Substitutions in a minibinder against a Xanthomonas DUF4347 domain-containing protein

The starting design was an 81-residue minibinder that laid its third strand alongside a strand of its target, a DUF4347 domain-containing protein from Xanthomonas. All structures and binding effects described here were computed, and none was measured.

Target sequence: MLIYVGLDGDQADQRGAKLKALQSHFGENQSHALTLLDAASLSPSNKTRGKRLVINSHGNVNVFAGLAPEAFLQQLLAKGLGKESFEEIVLMACQVGAQSQTNSIANNFAKDLKRLLVGHGILAKLYAPRGTLTYLVHTEQKLGQTFYVVDSMHIACPERNYPLAEGLLLVQ

Starting binder sequence: MEELLKKAKEVAKEYKKYIEENGIDADLIVVVYNSETGEYVAVPLESEGQFLIVDDASLIVYFKPDGSLFAVITREPKKRR

A model of the two together, with the target as the first chain:
């Protein structure tokens, strides 16, 4: 299940290209919503949800989709997130799982969210970017219009530019 | 601004050594600066026709392999709501 939350500053052609790349990478064909409230149900009763929840939004070490970890979890619970809803949850936003070379134990949004999920008995694996989420793109012309095509997704850190799969860390 | 660009150039120069040592071909080296983290990161582009889409960047600088400036993108801080 893929949720693409509408973001300030995202142009429609960038949004479309990112969504297509995420759908292709994760093998998901799911809802696109401007808010979590408009997303499809996360309940176990939604038989089309699949085993993986992927949420794309803006984020940093403190917030995701403009929400602190507690408020974000409340939105997911309000959408019906339960203990058996998903095996995996993936946060697609810059820095939400960020680590420093000297402070790998430091709190971040993803660590706080994982703690809260466990406290609610939700034991899904949580994945988050260890660094800066980047989309490498080129332009194409179709019917006289320019649009973006994502060539690759990476997670850039000071030490290395990771392929997406390697830069998504399992949150402990 | 001048200090941020100077640091970005230093990061690009170090990253050029990394890609040469690892056999990575790049037409451009892109340096991304995030003022919230204070971090610089580097990304190789295989073609001048490519560019980077990245959220929450304060500065994005494109360098040619010779270290000359190709393009600079600055961003105002985004609202968090």
């Amino acid at each position: 299940m893929l949720i693409y939350v509408g973001l300030d500053g995202d142009q429609a052609d960038q949004r479309g290209a990112k969504l297509k790349a995420l759908q292709s990478h994760f093998g998901e064909n799911q809802s696109h919503a401007l808010t979590l409230l408009d997303a499809a149900s996360l309940s176990p009763s939604n038989k089309t949800r699949g085993k993986r929840l992927v949420i794309n939004s803006h984020g940093n070490v403190n917030v995701f989709a403009g929400l602190a970890p507690e408020a974000f979890l409340q939105q997911l619970l309000a959408k019906g997130l339960g203990k058996e809803s998903f095996e995996e949850i993936v946060l697609m936003a810059c820095q939400v799982g960020a680590q420093s070379q000297t402070n790998s134990i430091a709190n971040n949004f993803a660590k706080d969210l994982k703690r809260l999920l466990v406290g609610h008995g939700i034991l899904a694996k949580l994945y988050a970017p260890r660094g800066t989420l980047t989309y490498l793109v080129h332009t194409e012309q179709k019917l006289g219009q320019t649009f973006y095509v994502v060539d690759s997704m990476h997670i850039a850190c000071p030490e290395r530019n990771y392929p997406l799969a390697e830069g998504l860390l399992l949150v402990q | 601004m001048e200090e941020l660009l100077k640091k970005a150039k230093e990061v690009a120069k170090e990253y050029k050594k990394y890609i040469e040592e690892n056999g990575i071909d790049a037409d451009l080296i892109v340096v991304v600066y995030n003022s919230e983290t204070g971090e610089y990161v580097a990304v190789p582009l295989e073609s001048e026709g490519q560019f980077l889409i990245v959220d929450d960047a304060s500065l994005i600088v494109y360098f040619k392999p010779d270290g000359s400036l190709f393009a600079v993108i600055t961003r105002e801080p985004k609202k968090r709501r």

Binder Phe51 and Ile53 paired the strands through backbone hydrogen bonds to target Val137 and Tyr135. The binder's second strand covered target Leu136, Ala156 to Pro158, and Asn161. From the loops, binder Gln50 hydrogen-bonded to target Asp151, and binder Asp55 formed a salt bridge with target Lys18. Each variant was built on and compared with the current lead, initially this design.

The first variant changed glutamate 39 to arginine and tyrosine 40 to leucine in the second strand. Glu39 had rested against target Pro158, which Tyr40 only grazed. Predicted affinity after these substitutions was reduced. The binder adopted a different pose, with neither new residue in steady contact. The charge reversal or the lost ring may have unsettled the strand, but their effects were not separated.

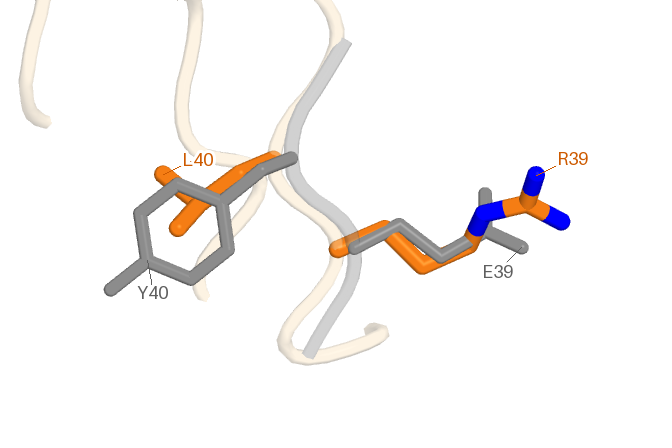
Glutamate 39 to arginine and tyrosine 40 to leucine, with the old binder overlaid on the new pose, old side chains gray and new ones orange; target residues, blue in other close-ups, are too distant to draw. These views use one predicted model apiece and draw its polar contacts as dashes; some don't hold up in repeat predictions, and the text doesn't count them.

The next variant changed isoleucine 53 to aspartate and aspartate 55 to tyrosine. Ile53 had lain against target Gln14, Tyr135 and Val137, while Asp55 met target Lys18 and His58 near the like-charged Asp10. The prediction was for sharply lower binding. No reliable pose emerged. Placing a charge at a largely nonpolar site and removing a salt bridge could each have contributed.

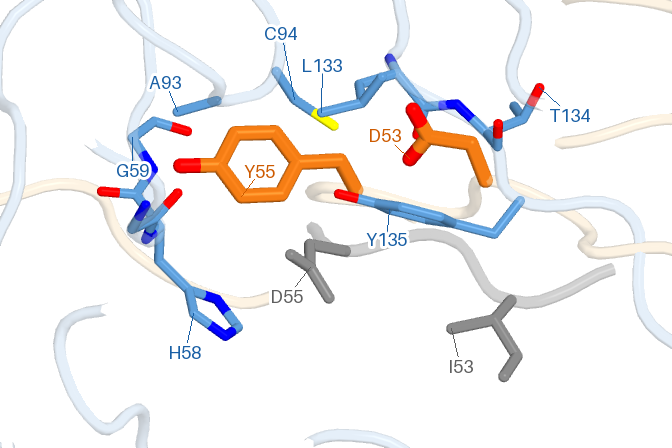
Isoleucine 53 to aspartate and aspartate 55 to tyrosine, overlaid on the earlier pose near target His58, Cys94, Thr134 and Tyr135.

Phenylalanine 51 to asparagine was combined with aspartate 55 to serine. Phe51 had paired with target Val137 and leaned on Thr139, and Asp55 had supplied the bridge to target Lys18. The modelled interface bound far worse. The binder could not be placed with confidence. Small polar side chains probably replaced neither the ring's surface nor the charge, although the share of each loss was unknown.

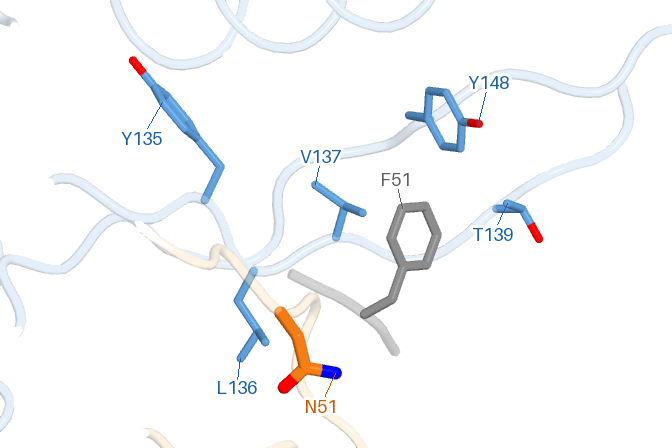
Phenylalanine 51 to asparagine, overlaid on the earlier pose near target Val137, Thr139 and Tyr148.

Glutamine 50 to leucine altered the loop residue that hydrogen-bonded to target Asp151. With leucine in place, the binder was expected to bind much more weakly. It found no dependable pose. Leucine's side chain cannot donate a hydrogen bond, suggesting that this acidic site needed a polar partner.

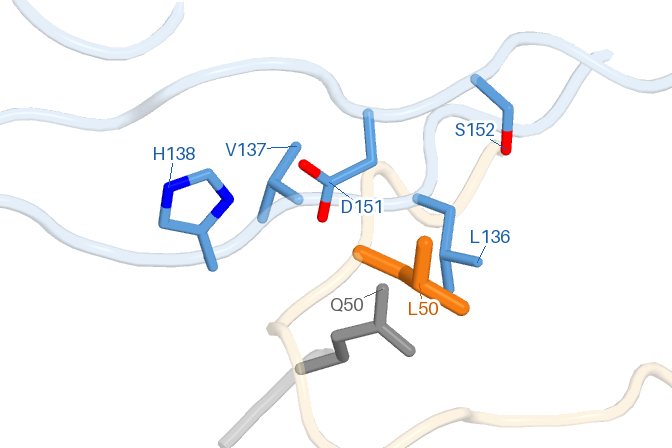
Glutamine 50 to leucine, overlaid on the earlier pose near target Leu136, His138 and Asp151.

Another variant changed asparagine 34 to aspartate and glutamine 50 to arginine. Asn34, in the first strand, had brushed target Gln95, while Gln50 engaged target Asp151. Predicted affinity was essentially unchanged, and the starting design remained the current lead. Arg50 formed a salt bridge with Asp151 and lay along target Leu136 to His138, and Asp34 grazed target Asn60. Elsewhere, binder Tyr18 gained contact with target Glu159, while binder Val41 lost target Cys157 and Pro158. Unlike leucine, arginine apparently preserved the polar partnership.

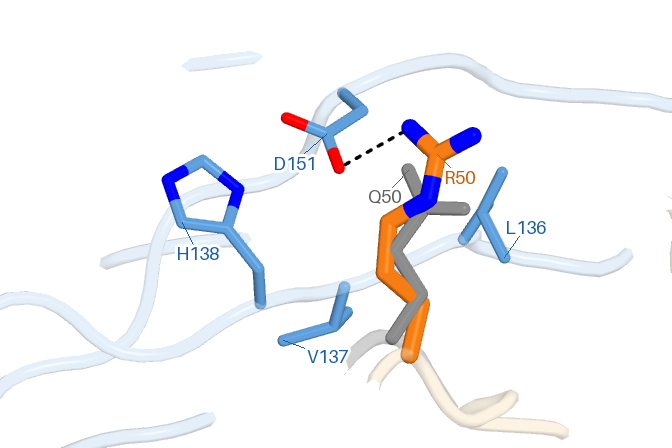
Glutamine 50 to arginine beside target Leu136, Val137, His138 and Asp151.

Valine 41 to isoleucine and leucine 45 to isoleucine both fell in the second strand. Val41 had nestled against target Ala156, Cys157 and Pro158, and Leu45 against target Leu136. Computed binding went down. In the different pose that resulted, Ile41 had no stable contact and Ile45 met target Thr134. Both substitutions kept the strand hydrophobic, so shape probably mattered at one or both sites.

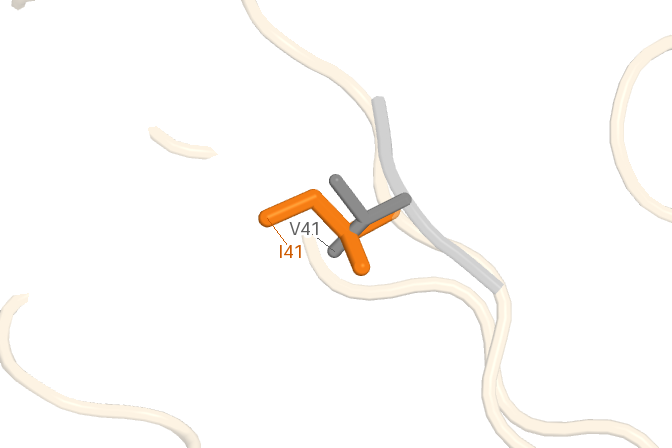
Valine 41 to isoleucine, with the old binder overlaid on the new pose and no target residue near enough to draw.

Arginine 80 to tyrosine changed a residue in the C-terminal tail that had only skimmed target Asn60 and Gly66. The interface was predicted to bind better, and this variant became the current lead. Tyr80 settled against target His58, Val63 and Gly66. Its flat ring may have fitted that surface better than a flexible, charged chain.

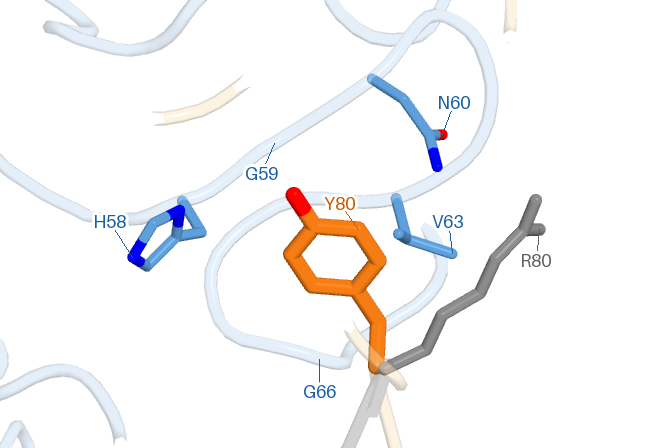
Arginine 80 to tyrosine beside target His58, Asn60, Val63 and Gly66.

Serine 35 to alanine, in a loop, was paired with phenylalanine 70 to lysine, in the fifth strand. Neither original residue had steadily touched the target. With both substitutions in place, the binder was expected to bind better, and they joined Tyr80 in the current lead. The new residues also lacked steady contacts, so the interface offered no explanation.

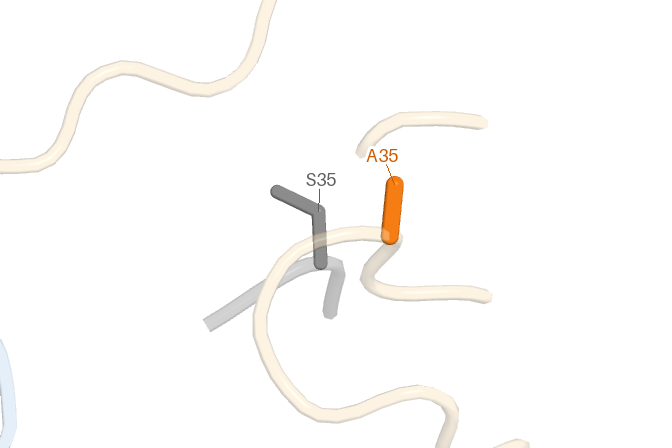
Serine 35 to alanine, with no target residue near enough to draw.

Leucine 52 to valine shortened a third-strand side chain that had spanned target Thr134 and Leu136. Predicted affinity stayed about the same, and the variant was set aside. Val52 retained only the Thr134 contact. Valine's preference for strands may have offset its shorter reach.

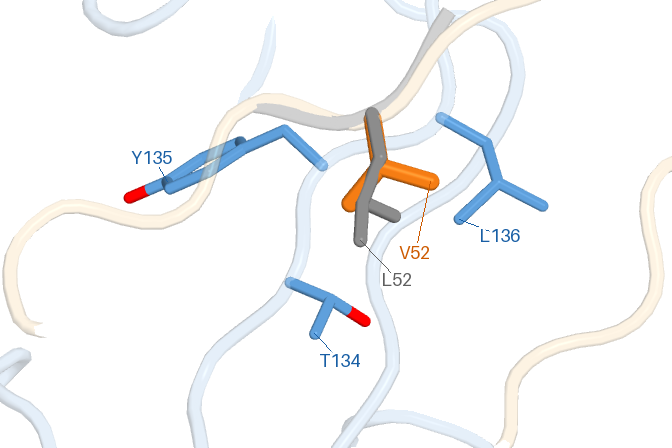
Leucine 52 to valine beside target Thr134, Tyr135 and Leu136.

Isoleucine 53 to leucine came with tyrosine 80 to serine. In the current lead, Ile53 touched target Gln14, Tyr135, Val137 and Tyr148, whereas Tyr80 now only grazed target His58 and Gly66. Computed binding was flat, and neither substitution was kept. Leu53 preserved the backbone bond to Tyr135 and met target Gln14, Lys18 and Val137, while Ser80 made no lasting contact. A similar aliphatic residue seemed acceptable at position 53, and the ring at 80 appeared dispensable in this combination.

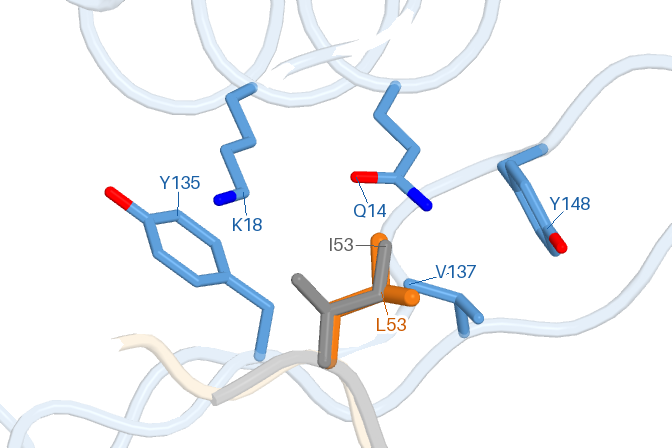
Isoleucine 53 to leucine beside target Gln14, Lys18, Tyr135 and Val137.

Alanine 42 to glycine and proline 44 to phenylalanine altered the second strand. Ala42 had lightly touched target Ala156 and Asn161, and Pro44 had rested on Asn161. The modelled interface bound worse. Phe44 reached target Thr134 and Asn161, and Gly42 grazed target Cys157 and Asn161. The pose shifted, creating other contacts but pulling binder Val41 off target Ala156 to Pro158. That loss may have outweighed the gains.

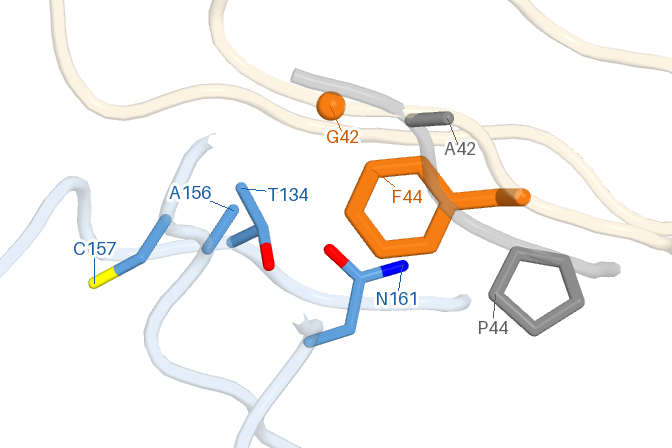
Proline 44 to phenylalanine and alanine 42 to glycine beside target Thr134, Ala156, Cys157 and Asn161.

Valine 32 to isoleucine enlarged a first-strand residue with no steady target contact. With isoleucine in place, the binder was expected to bind about as well, and the current lead stood. Ile32 just reached target Thr134, probably too lightly to matter.

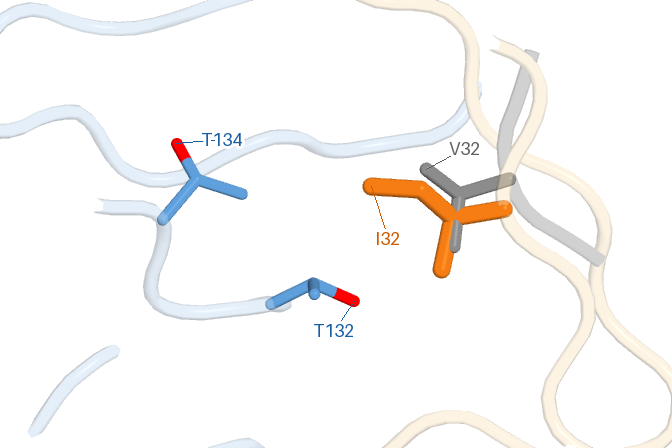
Valine 32 to isoleucine near target Thr132 and Thr134.

Lysine 79 to tyrosine replaced a tail residue that had no consistent partner on the target. Predicted affinity was effectively unchanged, and lysine was retained. Tyr79 only brushed target Asp8, apparently finding little surface for its ring.

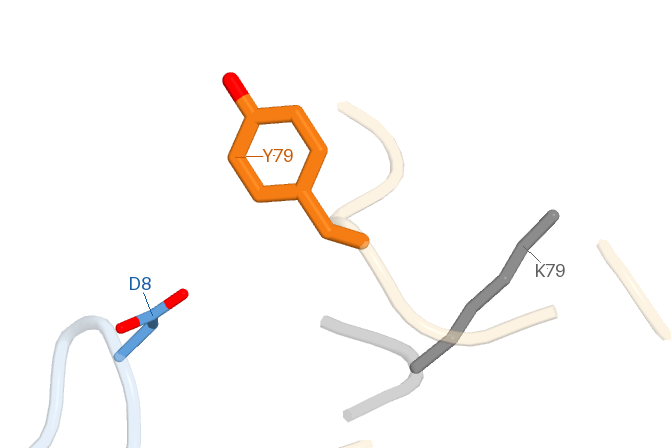
Lysine 79 to tyrosine near target Asp8, with the old binder overlaid on the new pose.

Glutamate 36 to aspartate shortened a loop residue that, in the current lead, lightly touched target Asn60. The calculation left binding level, and the substitution was not kept. Asp36 made the same glancing contact, and binder Tyr80 gained a hydrogen bond to the backbone of target Gly59. Side-chain length seemed to matter little here.

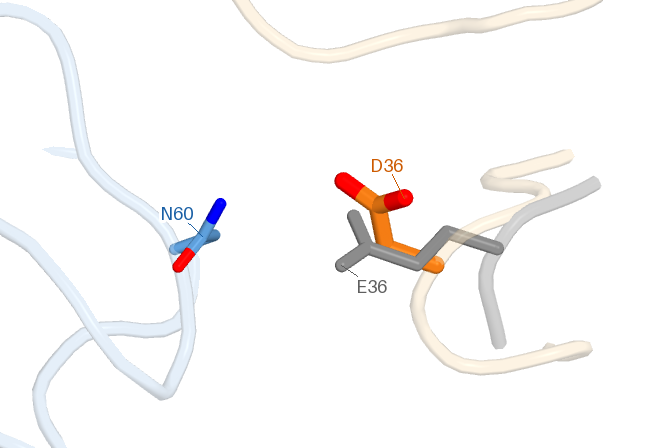
Glutamate 36 to aspartate beside target Asn60.

Valine 43 to tryptophan was combined with isoleucine 53 to tyrosine. From the second strand, Val43 had grazed target Thr134, Leu136, Ala156 and Asn161, while Ile53 sat among target Gln14, Tyr135, Val137 and Tyr148. The interface was predicted to bind far worse. Trp43 met target His154 and Asn161, and binder Pro44 lost its contact with Asn161. Tyr53 kept the backbone bond and its neighbors except Tyr148. These modest changes did not explain so large a drop, although either bulky ring may have strained the fit.

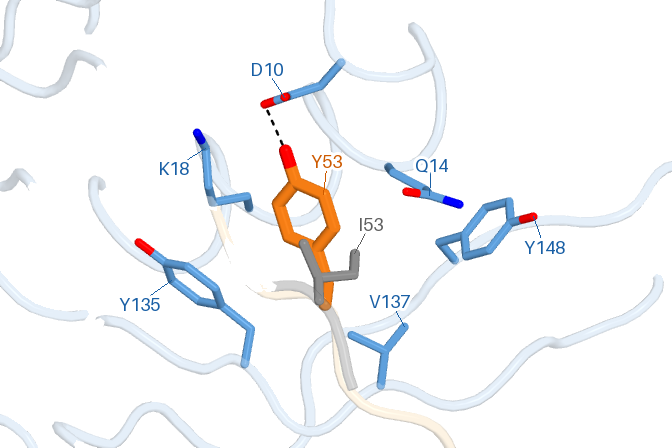
Isoleucine 53 to tyrosine beside target Gln14, Tyr135, Val137 and Tyr148.

Leucine 52 to valine then recurred, together with arginine 75 to glutamine. Leu52 had touched target Thr134 and Leu136, while Arg75, in the fifth strand, had no steady contact. With this pair in place, the binder was expected to bind better, and it became the current lead. Val52 rested on Leu136, and Gln75 remained off the interface. Binder Glu39 gained a hydrogen bond to target Gln95 and binder Lys78 reached target Leu7 and Gly9, although Ile53 lost its packing against target Tyr135. Since Val52 alone had been neutral, Gln75 probably helped indirectly, by itself or together with valine.

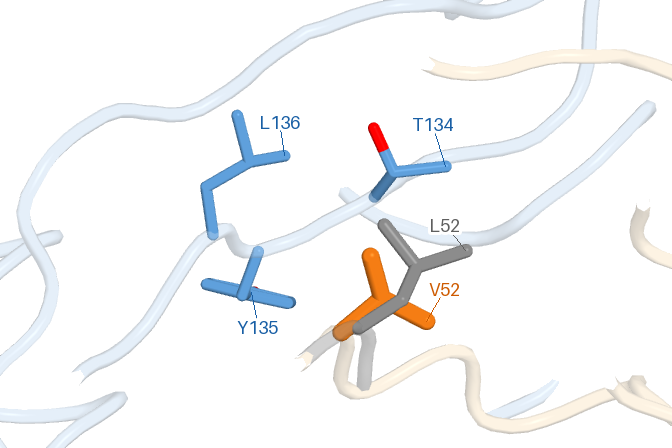
Leucine 52 to valine with target Thr134, Tyr135 and Leu136.

Valine 41 to tyrosine put a ring where valine had fitted against target Thr132 and Ala156 to Pro158. Predicted affinity was reduced, and valine was retained. Tyr41 still touched Ala156 to Pro158 and hydrogen-bonded to target Gln95, but lost Thr132. Binder Glu39 gave up its own bond to Gln95, and binder Lys78 lost packing against target Leu7 and Asp10. The larger residue seemingly gained its bond at the expense of other interactions.

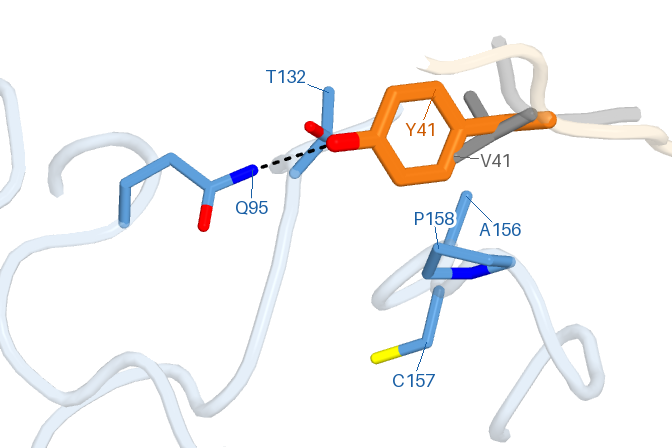
Valine 41 to tyrosine beside target Gln95, Thr132, Ala156, Cys157 and Pro158.

The best design overall carried serine 35 to alanine, leucine 52 to valine, phenylalanine 70 to lysine, arginine 75 to glutamine and arginine 80 to tyrosine. It was predicted to bind far better than the starting design, through a confidently modelled interface.

Final binder sequence: MEELLKKAKEVAKEYKKYIEENGIDADLIVVVYNAETGEYVAVPLESEGQFVIVDDASLIVYFKPDGSLKAVITQEPKKYR

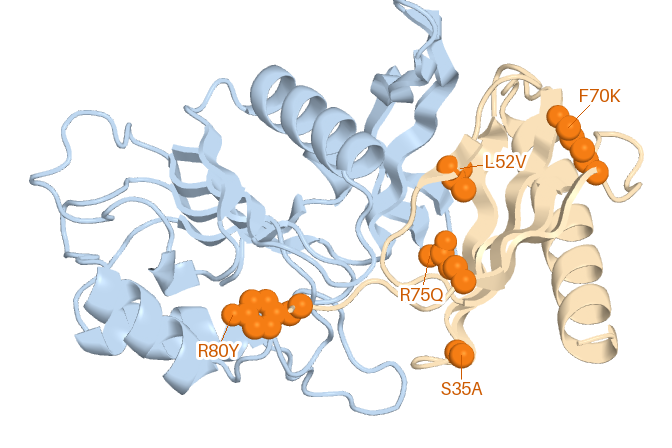
The final complex, with the target pale blue, the binder pale orange and side chains that differ from the start as orange spheres.

This design kept the original strand pairing and engaged the target more extensively through its tail. Binder Lys78 formed a salt bridge with target Asp10 and a hydrogen bond with target Gln14, and binder Lys79 paired its backbone with target Asp8. Binder Tyr80 lay against target Val5, Ala65 and Gly66, while binder Arg81 ran along target Gly6 to Asp8.

Overall, the predictions favored a binder whose positions 51 and 53 pair with the backbone of target Val137 and Tyr135, with phenylalanine at 51, leucine or valine at 52, and isoleucine or leucine at 53. They favored a hydrogen-bond donor at 50, glutamine or arginine, facing target Asp151, and a compact valine at 41 against target Ala156 to Pro158. Aspartate at 55, opposite target Lys18, appeared worth keeping, although it and Phe51 were only replaced in double substitutions. Tyrosine at 80 helped when introduced but later seemed dispensable, and some gains involved positions outside the interface. The predictions disfavored leucine at 50 and larger residues at 41. On the evidence of paired substitutions only, they also argued against a charge at 53, bulky rings at 43 and 53, and second-strand changes that move the binder off the target surface around Pro158.